Q: What is the target?

A: It is the bacterial antitoxin HicB, or possibly one domain of it. The site spans a helix, several strands and nearby loops, and mixes acidic residues with hydrophobic patches.

Q: The target sequence is: MKSSAKLNLTAVYEPAPEGGFTCAFEEFPEVFSEGETVEEAEANLLDALRLVLDYHRDEARKRKPAPGSVRHRIELAPA

The starting binder, an antibody Fv, is: VH: QVQLVQSGAEVKKPGASVKVSCKASGYTYGDYKIHWVRQAPGQGLEWMGYIKLYTGRTKYHQNFKDRVTMTRDTSISTAYMELSRLRSDDTAVYYCARNDPILMKELIIHYWGQGTTVTVSS VL: DIVMSQSPSSLSASVGDRVTITCKSSQSIYYSLISKNGLAWYQQKPGKSPKLLIYWASNLESGVPDRFSGSGSGTDFTLTISSLQPEDFATYYCQQNYDGYTFGQGTKLEIK

The two are predicted to dock like this:
Amino acid sequence: MKSSAKLNLTAVYEPAPEGGFTCAFEEFPEVFSEGETVEEAEANLLDALRLVLDYHRDEARKRKPAPGSVRHRIELAPA
Amino acid sequence: QVQLVQSGAEVKKPGASVKVSCKASGYTYGDYKIHWVRQAPGQGLEWMGYIKLYTGRTKYHQNFKDRVTMTRDTSISTAYMELSRLRSDDTAVYYCARNDPILMKELIIHYWGQGTTVTVSS
Amino acid sequence: DIVMSQSPSSLSASVGDRVTITCKSSQSIYYSLISKNGLAWYQQKPGKSPKLLIYWASNLESGVPDRFSGSGSGTDFTLTISSLQPEDFATYYCQQNYDGYTFGQGTKLEIK
């Protein structure tokens, strides 16, 4: 079987009263950003996603794993 | 830790320009924002705009859009704010300030420079 | 522009007092996407840079004493100091981030 788990996130963009957009992933609202255009807001949102994941990775690395734990880095790509 | 160090005080005549620098050091993640906020003597804080350090994207408050230019030099992690056609009421302390790009603080002005006094007098 | 109006502009209080400062925005600063209000509170002492106290209306910044608290939603926000200390005499600013970044005019808290 060809196994390729596609990861999809839904970005929602709300226009601001004075122009521009705020945005978040509706499935993962911890990731949140803004921009003057939808294109800019999306670029910023993707940057914010990377930063949030890097932060959580760094915090997880501070925790002591149970003996015998195994770590695998899994690369995901948008569908 | 995060540190913002600004250039020294400036004295200018009306009609001139001033360029203030803000060197960022310490922990850096992503394309963080350098905000510029000024404070006239005895007055409140006035947000002027920001520049994103790596992309160079800017957002200016409408009151400054015609006179402010924000730039950066990524090789030395330094942002610049230039205000042109200076008037006496531009006399103020100019702060740079930075977001913290984690823990939902992307939109939060967190770290502040020491301020740069700009005096505009004839 | 979203205008931030603080009340009062100044007040005098004694050590140990409970102090309440209000901030009103000209329009809602609520982010429905993340269920947060885009409001921060800053403290500024004479000759010093501002210091972040509260973000997202009610989140206490690390290292800020728990006598400080923030509340409110939509357009109406409050900073409360439950028991005023000598080091709390300063000017306080609210600030919105919903569209641009604008500050209230400030509230000067003085010792009585």

How do they meet?

A: Binder residues carry HC or LC for heavy or light chain, numbered sequentially along each; unprefixed residues are the target's. Basic HC residues pair with E34, E36 and E40, while CDR-H3 reaches F32 and Y55, and CDR-L1 lies on the strands around V12 and C23. The structures and all changes in binding come from a computational model, and none is measured.

Q: Does HC D31N improve complementarity with the target?

A: Yes, predicted binding improves, and this mutant becomes the incumbent, the best design so far and the base for further mutations. The CDR-H1 aspartate has no steady contact, whereas asparagine hydrogen-bonds to E34 and rests against N44. HC Y29 also gains D47 and R50. Removing a negative charge probably lets the loop settle against this acidic surface.

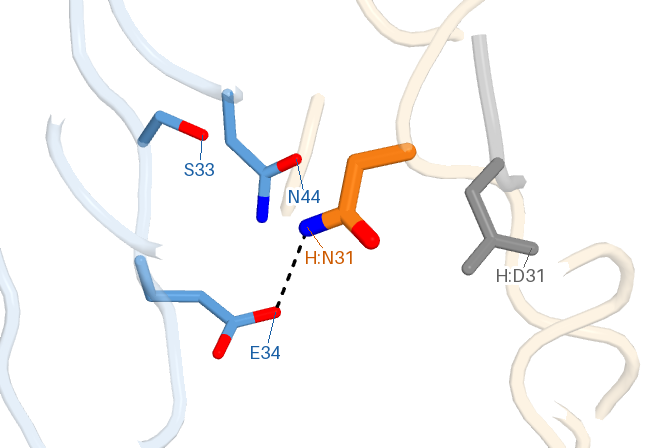
HC D31N near S33, E34 and N44, with the old binder laid onto the new pose, the old side chain gray, the new orange and target residues blue. Here and below, any dashes link polar atoms that lie close in one sampled model; the text counts only contacts that most of the models share.

Q: Is the LC L33G mutant a stronger binder than the incumbent, or a weaker one?

A: A far weaker one, by prediction, so leucine stays. This CDR-L1 side chain covers V12, E14 and C23; with glycine, the model cannot place the binder reliably. Glycine likely both removes a hydrophobic anchor and loosens the loop.

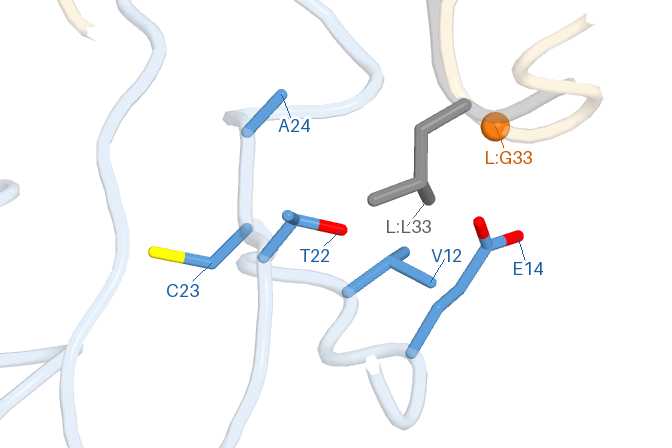
LC L33G with target V12, E14, T22, C23 and A24.

Q: What do HC L107F and LC W56M together do to complex formation?

A: They are predicted to favour it, and both join the incumbent. In CDR-H3, leucine touches only F32, while the broader phenylalanine also reaches T22, S33 and E34. In CDR-L2, methionine keeps tryptophan's contact with F32. Wider coverage of the strands may help, but neither mutation can be credited alone.

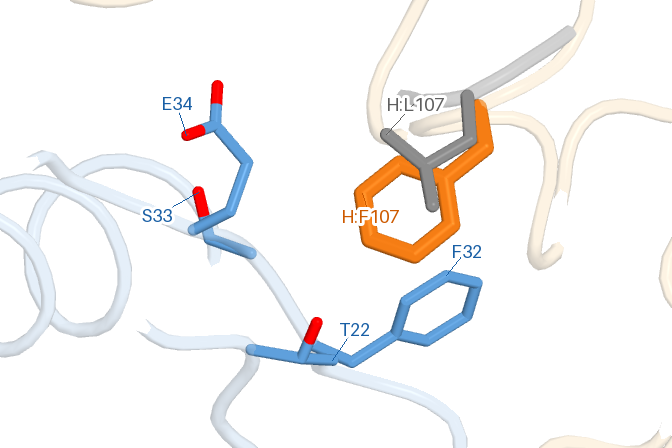
HC L107F with target T22, F32, S33 and E34.

Q: Does HC G30Y with HC E106Y favour binding or disfavour it?

A: It strongly disfavours it in the model, and neither is kept. HC Y30 lies against D47 and L51 but loses glycine's backbone hydrogen bond to D47. In CDR-H3, HC Y106 leaves F32 and bonds to E34 instead of S33. HC N31 also loses E34 and N44, suggesting that the added bulk displaces CDR-H1.

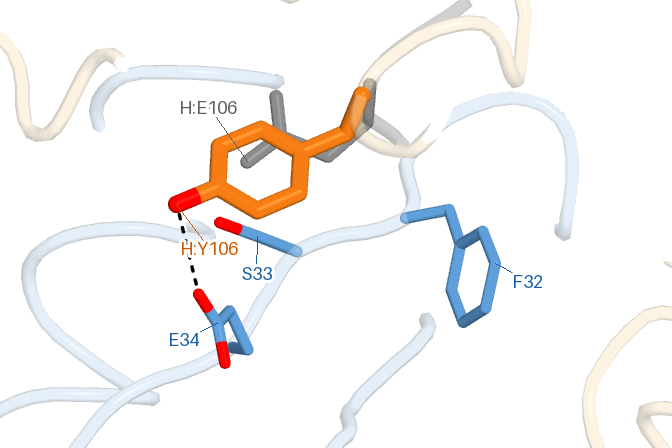
HC E106Y with target F32, S33 and E34.

Q: Would HC E106L with LC L33Y help or hurt?

A: Hurt badly, the prediction says, so the incumbent stands. HC E106 normally touches F32 and hydrogen-bonds to S33, and LC L33 covers V12, E14, T22 and C23. The mutant has no dependable bound structure. Leucine cannot make that side-chain bond and tyrosine may be too large, but the cause is uncertain.

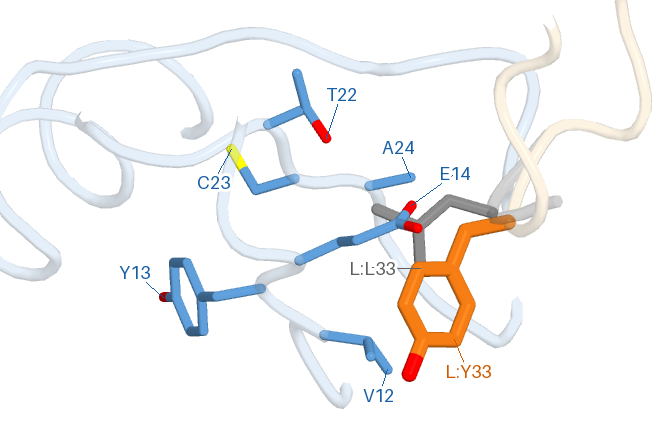
LC L33Y with target V12 to E14 and T22 to A24.

Q: Do HC P101L and HC F107H weaken or strengthen the association?

A: They greatly weaken the predicted association and are dropped. In CDR-H3, proline sits on A48 and L51, while leucine holds only L51; histidine keeps only F32 of phenylalanine's contacts. HC N31 loses its partners, and HC K52 its salt bridge to E40. The loop may change shape, though the pair does not reveal which mutation is responsible.

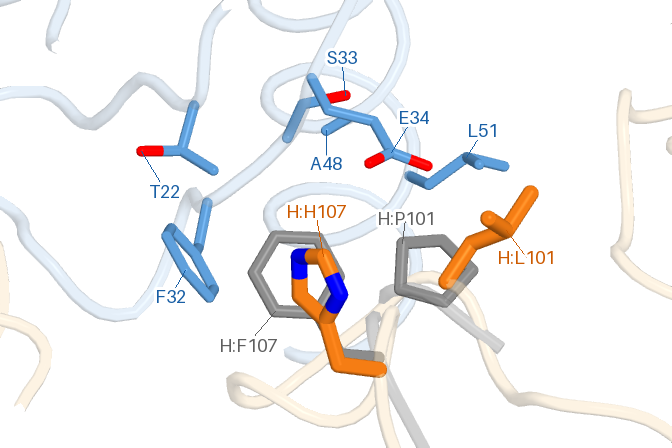
HC F107H and HC P101L with target T22, F32 to E34, A48 and L51.

Q: Does HC P101G alone improve complementarity?

A: No, predicted binding worsens, and proline stays. Glycine only grazes A48 and L51, and HC E106 loses its hold on S33. The proline ring probably both fits against the helix and stiffens CDR-H3.

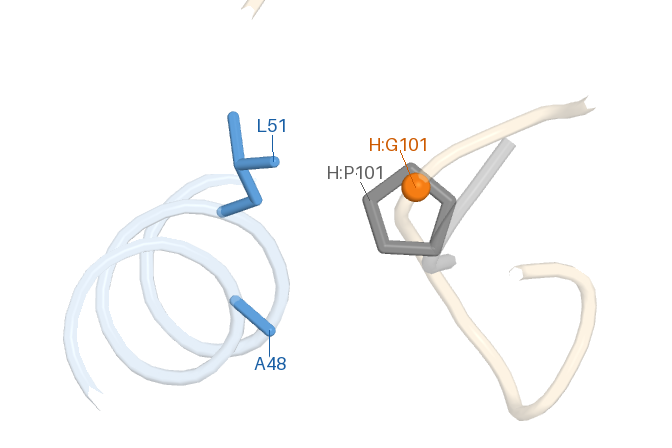
HC P101G with target A48 and L51.

Q: Which describes HC I102F, a stronger binder or a weaker one?

A: A weaker one in the model, so it is set aside. This CDR-H3 isoleucine rests on Y55, whereas phenylalanine meets L51 instead. The HC N31 bond to E34 and the HC F107 contact with T22 disappear, so accommodating the ring may shift other parts of the interface.

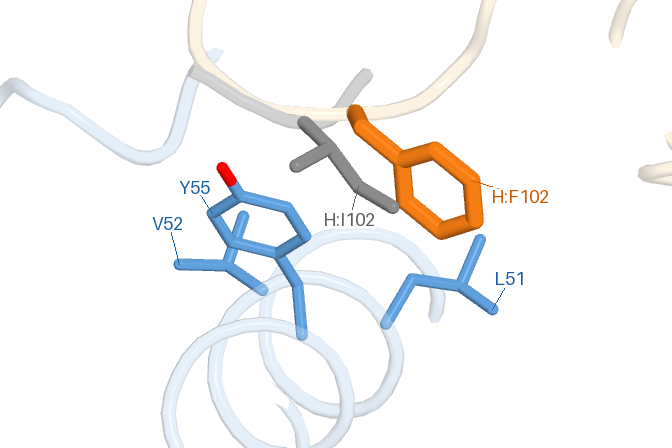
HC I102F with target L51, V52 and Y55.

Q: What is the prediction for HC Y27V with LC L33F?

A: Complex formation is predicted to be strongly disfavoured, and the incumbent remains. In CDR-H1, valine loses tyrosine's contact with L51. LC F33 keeps all of leucine's partners and adds A24. The contacts hardly explain so large a drop, though a ring can touch more residues while fitting less comfortably.

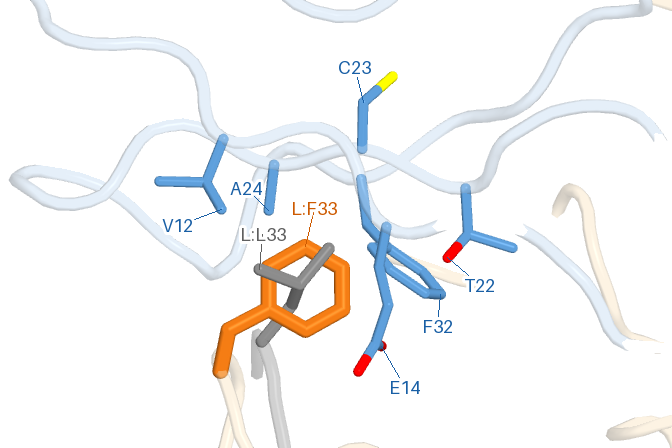
LC L33F with target V12, E14, T22 to A24 and F32.

Q: Does HC R57H with LC Y98F favour binding or disfavour it?

A: Neither, it seems from the prediction, so neither is adopted. In CDR-H2, histidine gives up arginine's salt bridge to E40 but stays against E36 and adds a hydrogen bond there, perhaps in compensation. In CDR-L3, either ring rests on P17, suggesting that the hydroxyl matters little.

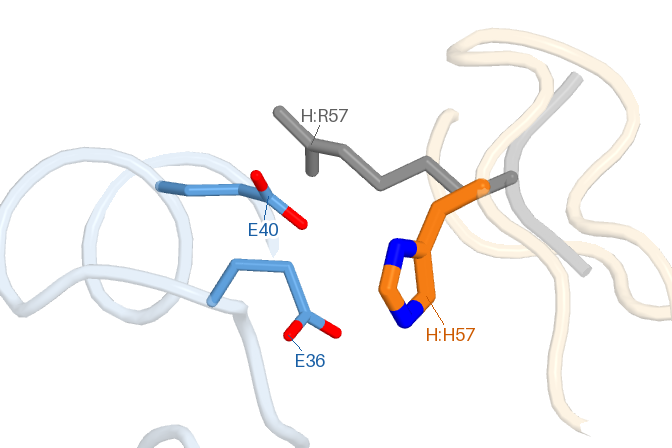
HC R57H with target E36 and E40.

Q: Would HC G30R with LC G100L help or hurt the interaction?

A: Help, according to the model, and both enter the incumbent. HC R30 retains the backbone hydrogen bond to D47, lies along A43 and D47, and bonds to N44. In CDR-L3, LC L100 retains the backbone bond to E18 and adds packing there. Both add contact without sacrificing a bond, and a flexible, positive side chain plausibly suits the acidic helix, but their contributions cannot be separated.

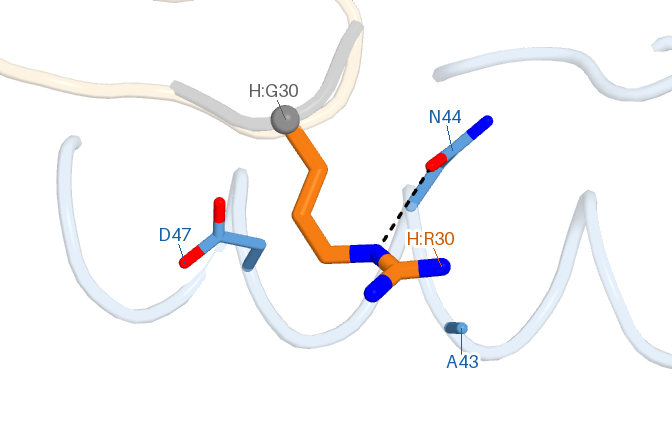
HC G30R with target A43, N44 and D47.

Q: Do HC Y27R and LC Y31F weaken or strengthen the association?

A: They are expected to do neither, leaving the incumbent in place. Arginine touches L51 as tyrosine does, presumably through its hydrocarbon stem. Either ring at LC 31 only brushes T22. HC K52 loses its salt bridge to E36 with no evident net cost.

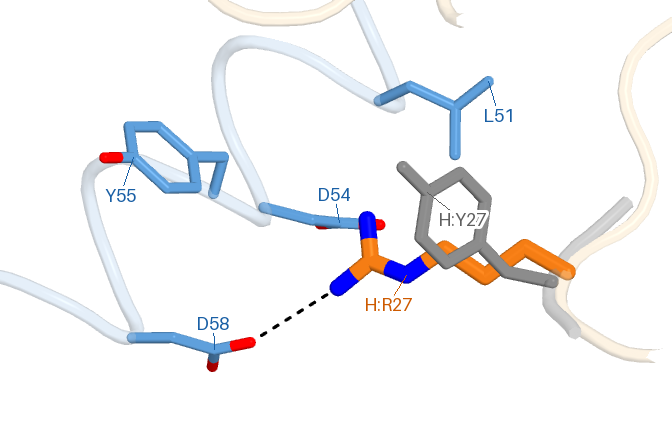
HC Y27R with target L51, D54, Y55 and D58.

Q: Does HC F107H by itself improve complementarity?

A: No, predicted binding is about unchanged, and phenylalanine stays. Histidine holds F32 and E34 while releasing T22 and S33, so those last contacts look dispensable. This points toward HC P101L as the trouble in the earlier pairing, although the incumbent differs between the two cases.

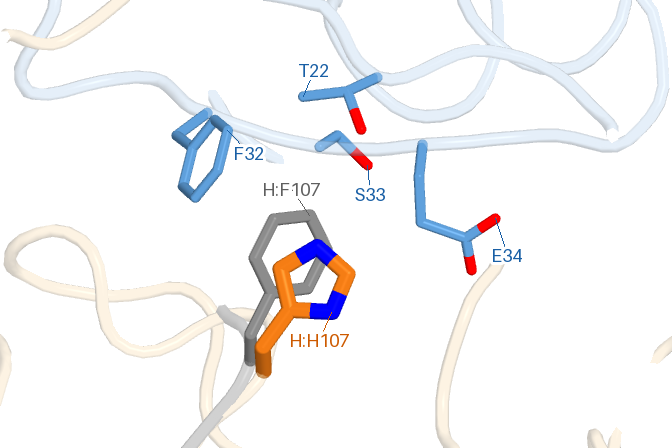
HC F107H with target T22, F32, S33 and E34.

Q: Is the mutant with HC F107V and LC S32A stronger or weaker?

A: Neither; it is predicted to bind equivalently and is not kept. Valine retains only F32, and alanine in CDR-L1 loses serine's hydrogen bond to E14. A new bond between the backbones of HC M104 and E30 may offset these and other losses. An aromatic ring at HC 107 appears optional.

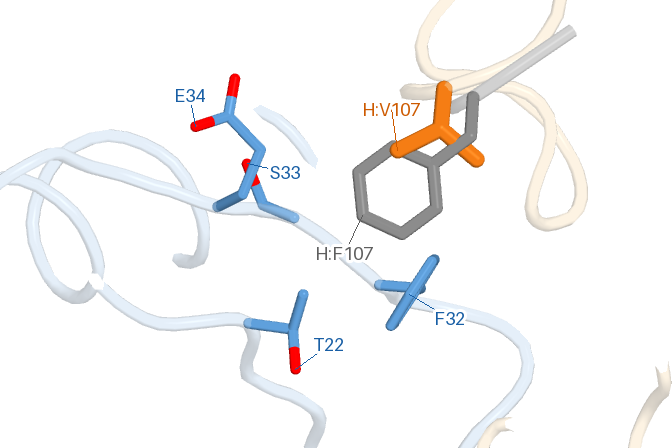
HC F107V with target T22, F32, S33 and E34.

Q: How should HC E106P with HC F107L affect complex formation?

A: It is predicted to be disfavoured, so the incumbent holds. Proline still touches F32 and S33 and removes a negative charge near E34, but forfeits the hydrogen bond to S33. Leucine keeps only F32 and E34. HC Y29 also loses its bond to S33. Since HC 107 tolerates some smaller residues, proline is the likelier cause, though it is not isolated.

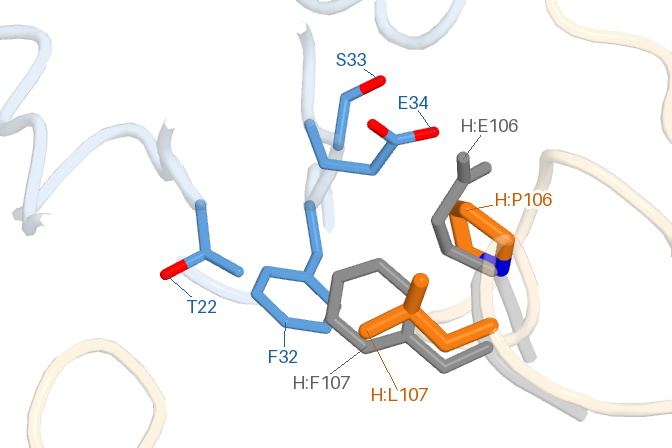
HC F107L and HC E106P with target T22, F32, S33 and E34.

Q: Does HC Y29H with HC F107D favour binding or disfavour it?

A: It disfavours it in the model, and both are dropped. The CDR-H1 tyrosine bonds to S33 and lies across D47, A48 and L51; histidine keeps only L51. Aspartate replaces phenylalanine's packing with a negative charge beside E34. Lost contact and repulsion could both contribute.

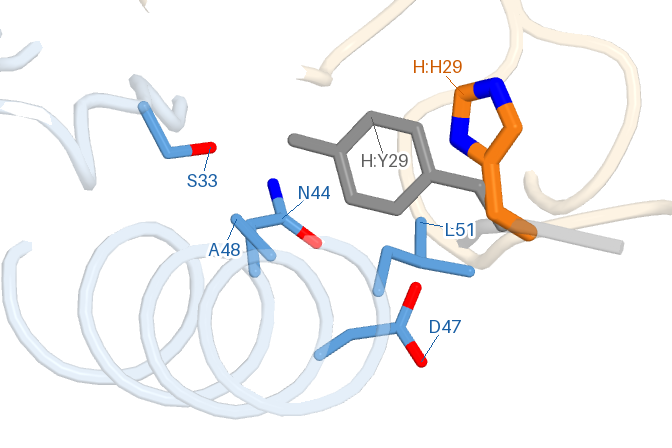
HC Y29H with target S33, N44, D47, A48 and L51.

Q: Would HC Y27L with HC L103K help or hurt?

A: Neither, really, as modelled, and the incumbent is retained. HC L27 loses tyrosine's contact with L51, while lysine in CDR-H3 rests on Y55 as leucine does, probably using its long carbon chain. The HC 27 contact thus seems expendable, which casts suspicion on LC L33F in its pairing with HC Y27V.

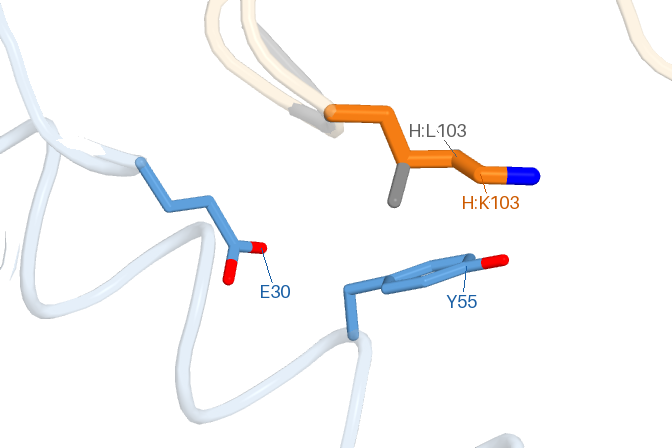
HC L103K with target E30 and Y55.

Q: Do HC K33N and HC R57K weaken or strengthen the association?

A: They weaken the computed association and are not carried forward. In CDR-H1, asparagine scarcely reaches E34, where lysine forms a salt bridge. HC K57 preserves the bridge to E40 but loses arginine's packing on E36, and HC T28 and HC Y29 lose hydrogen bonds. As HC 57 tolerates histidine in another pairing, the missing charge at HC 33 is the likelier cause.

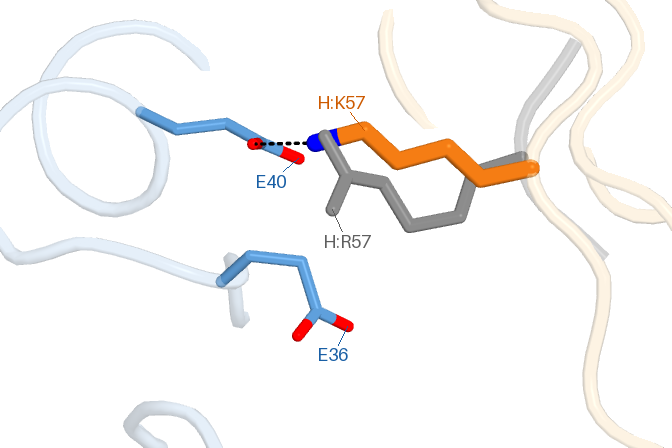
HC R57K with target E36 and E40.

Q: Which design comes out best overall?

A: The incumbent carrying HC G30R, HC D31N, HC L107F, LC W56M and LC G100L. It is predicted to bind far better than the start, with a confidently modelled interface.

Its sequence is: VH: QVQLVQSGAEVKKPGASVKVSCKASGYTYRNYKIHWVRQAPGQGLEWMGYIKLYTGRTKYHQNFKDRVTMTRDTSISTAYMELSRLRSDDTAVYYCARNDPILMKEFIIHYWGQGTTVTVSS VL: DIVMSQSPSSLSASVGDRVTITCKSSQSIYYSLISKNGLAWYQQKPGKSPKLLIYMASNLESGVPDRFSGSGSGTDFTLTISSLQPEDFATYYCQQNYDLYTFGQGTKLEIK

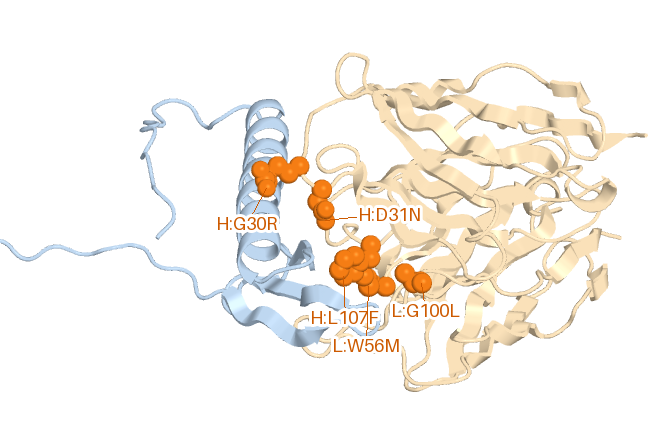
The whole final complex, with the target pale blue, the binder pale orange and side chains that differ from the start as orange spheres.

Q: What does this target want from a binder?

A: The predictions favour positive or neutral polar residues facing its acidic surface: HC K33, HC K52 and HC R57 at the cluster of E34, E36 and E40, and asparagine over aspartate at HC 31. They also favour HC R30 together with LC L100, which add packing while preserving backbone bonds.

Elsewhere they favour a close fit: leucine at LC 33 on the strands, proline at HC 101 against A48 and L51, and isoleucine at HC 102 by Y55. Hydrogen bonds to S33 from HC Y29 and HC E106 look worth preserving, as does contact with F32 from HC 107, where several side chains serve. HC 27, HC 57 and HC 103 also allow some variety.

They argue against glycine at LC 33 or HC 101 and phenylalanine at HC 102. On the less certain evidence of paired mutations, they also discourage aromatic rings at LC 33 or HC 30, removing the charge at HC 33, and placing an acid at HC 107 beside E34.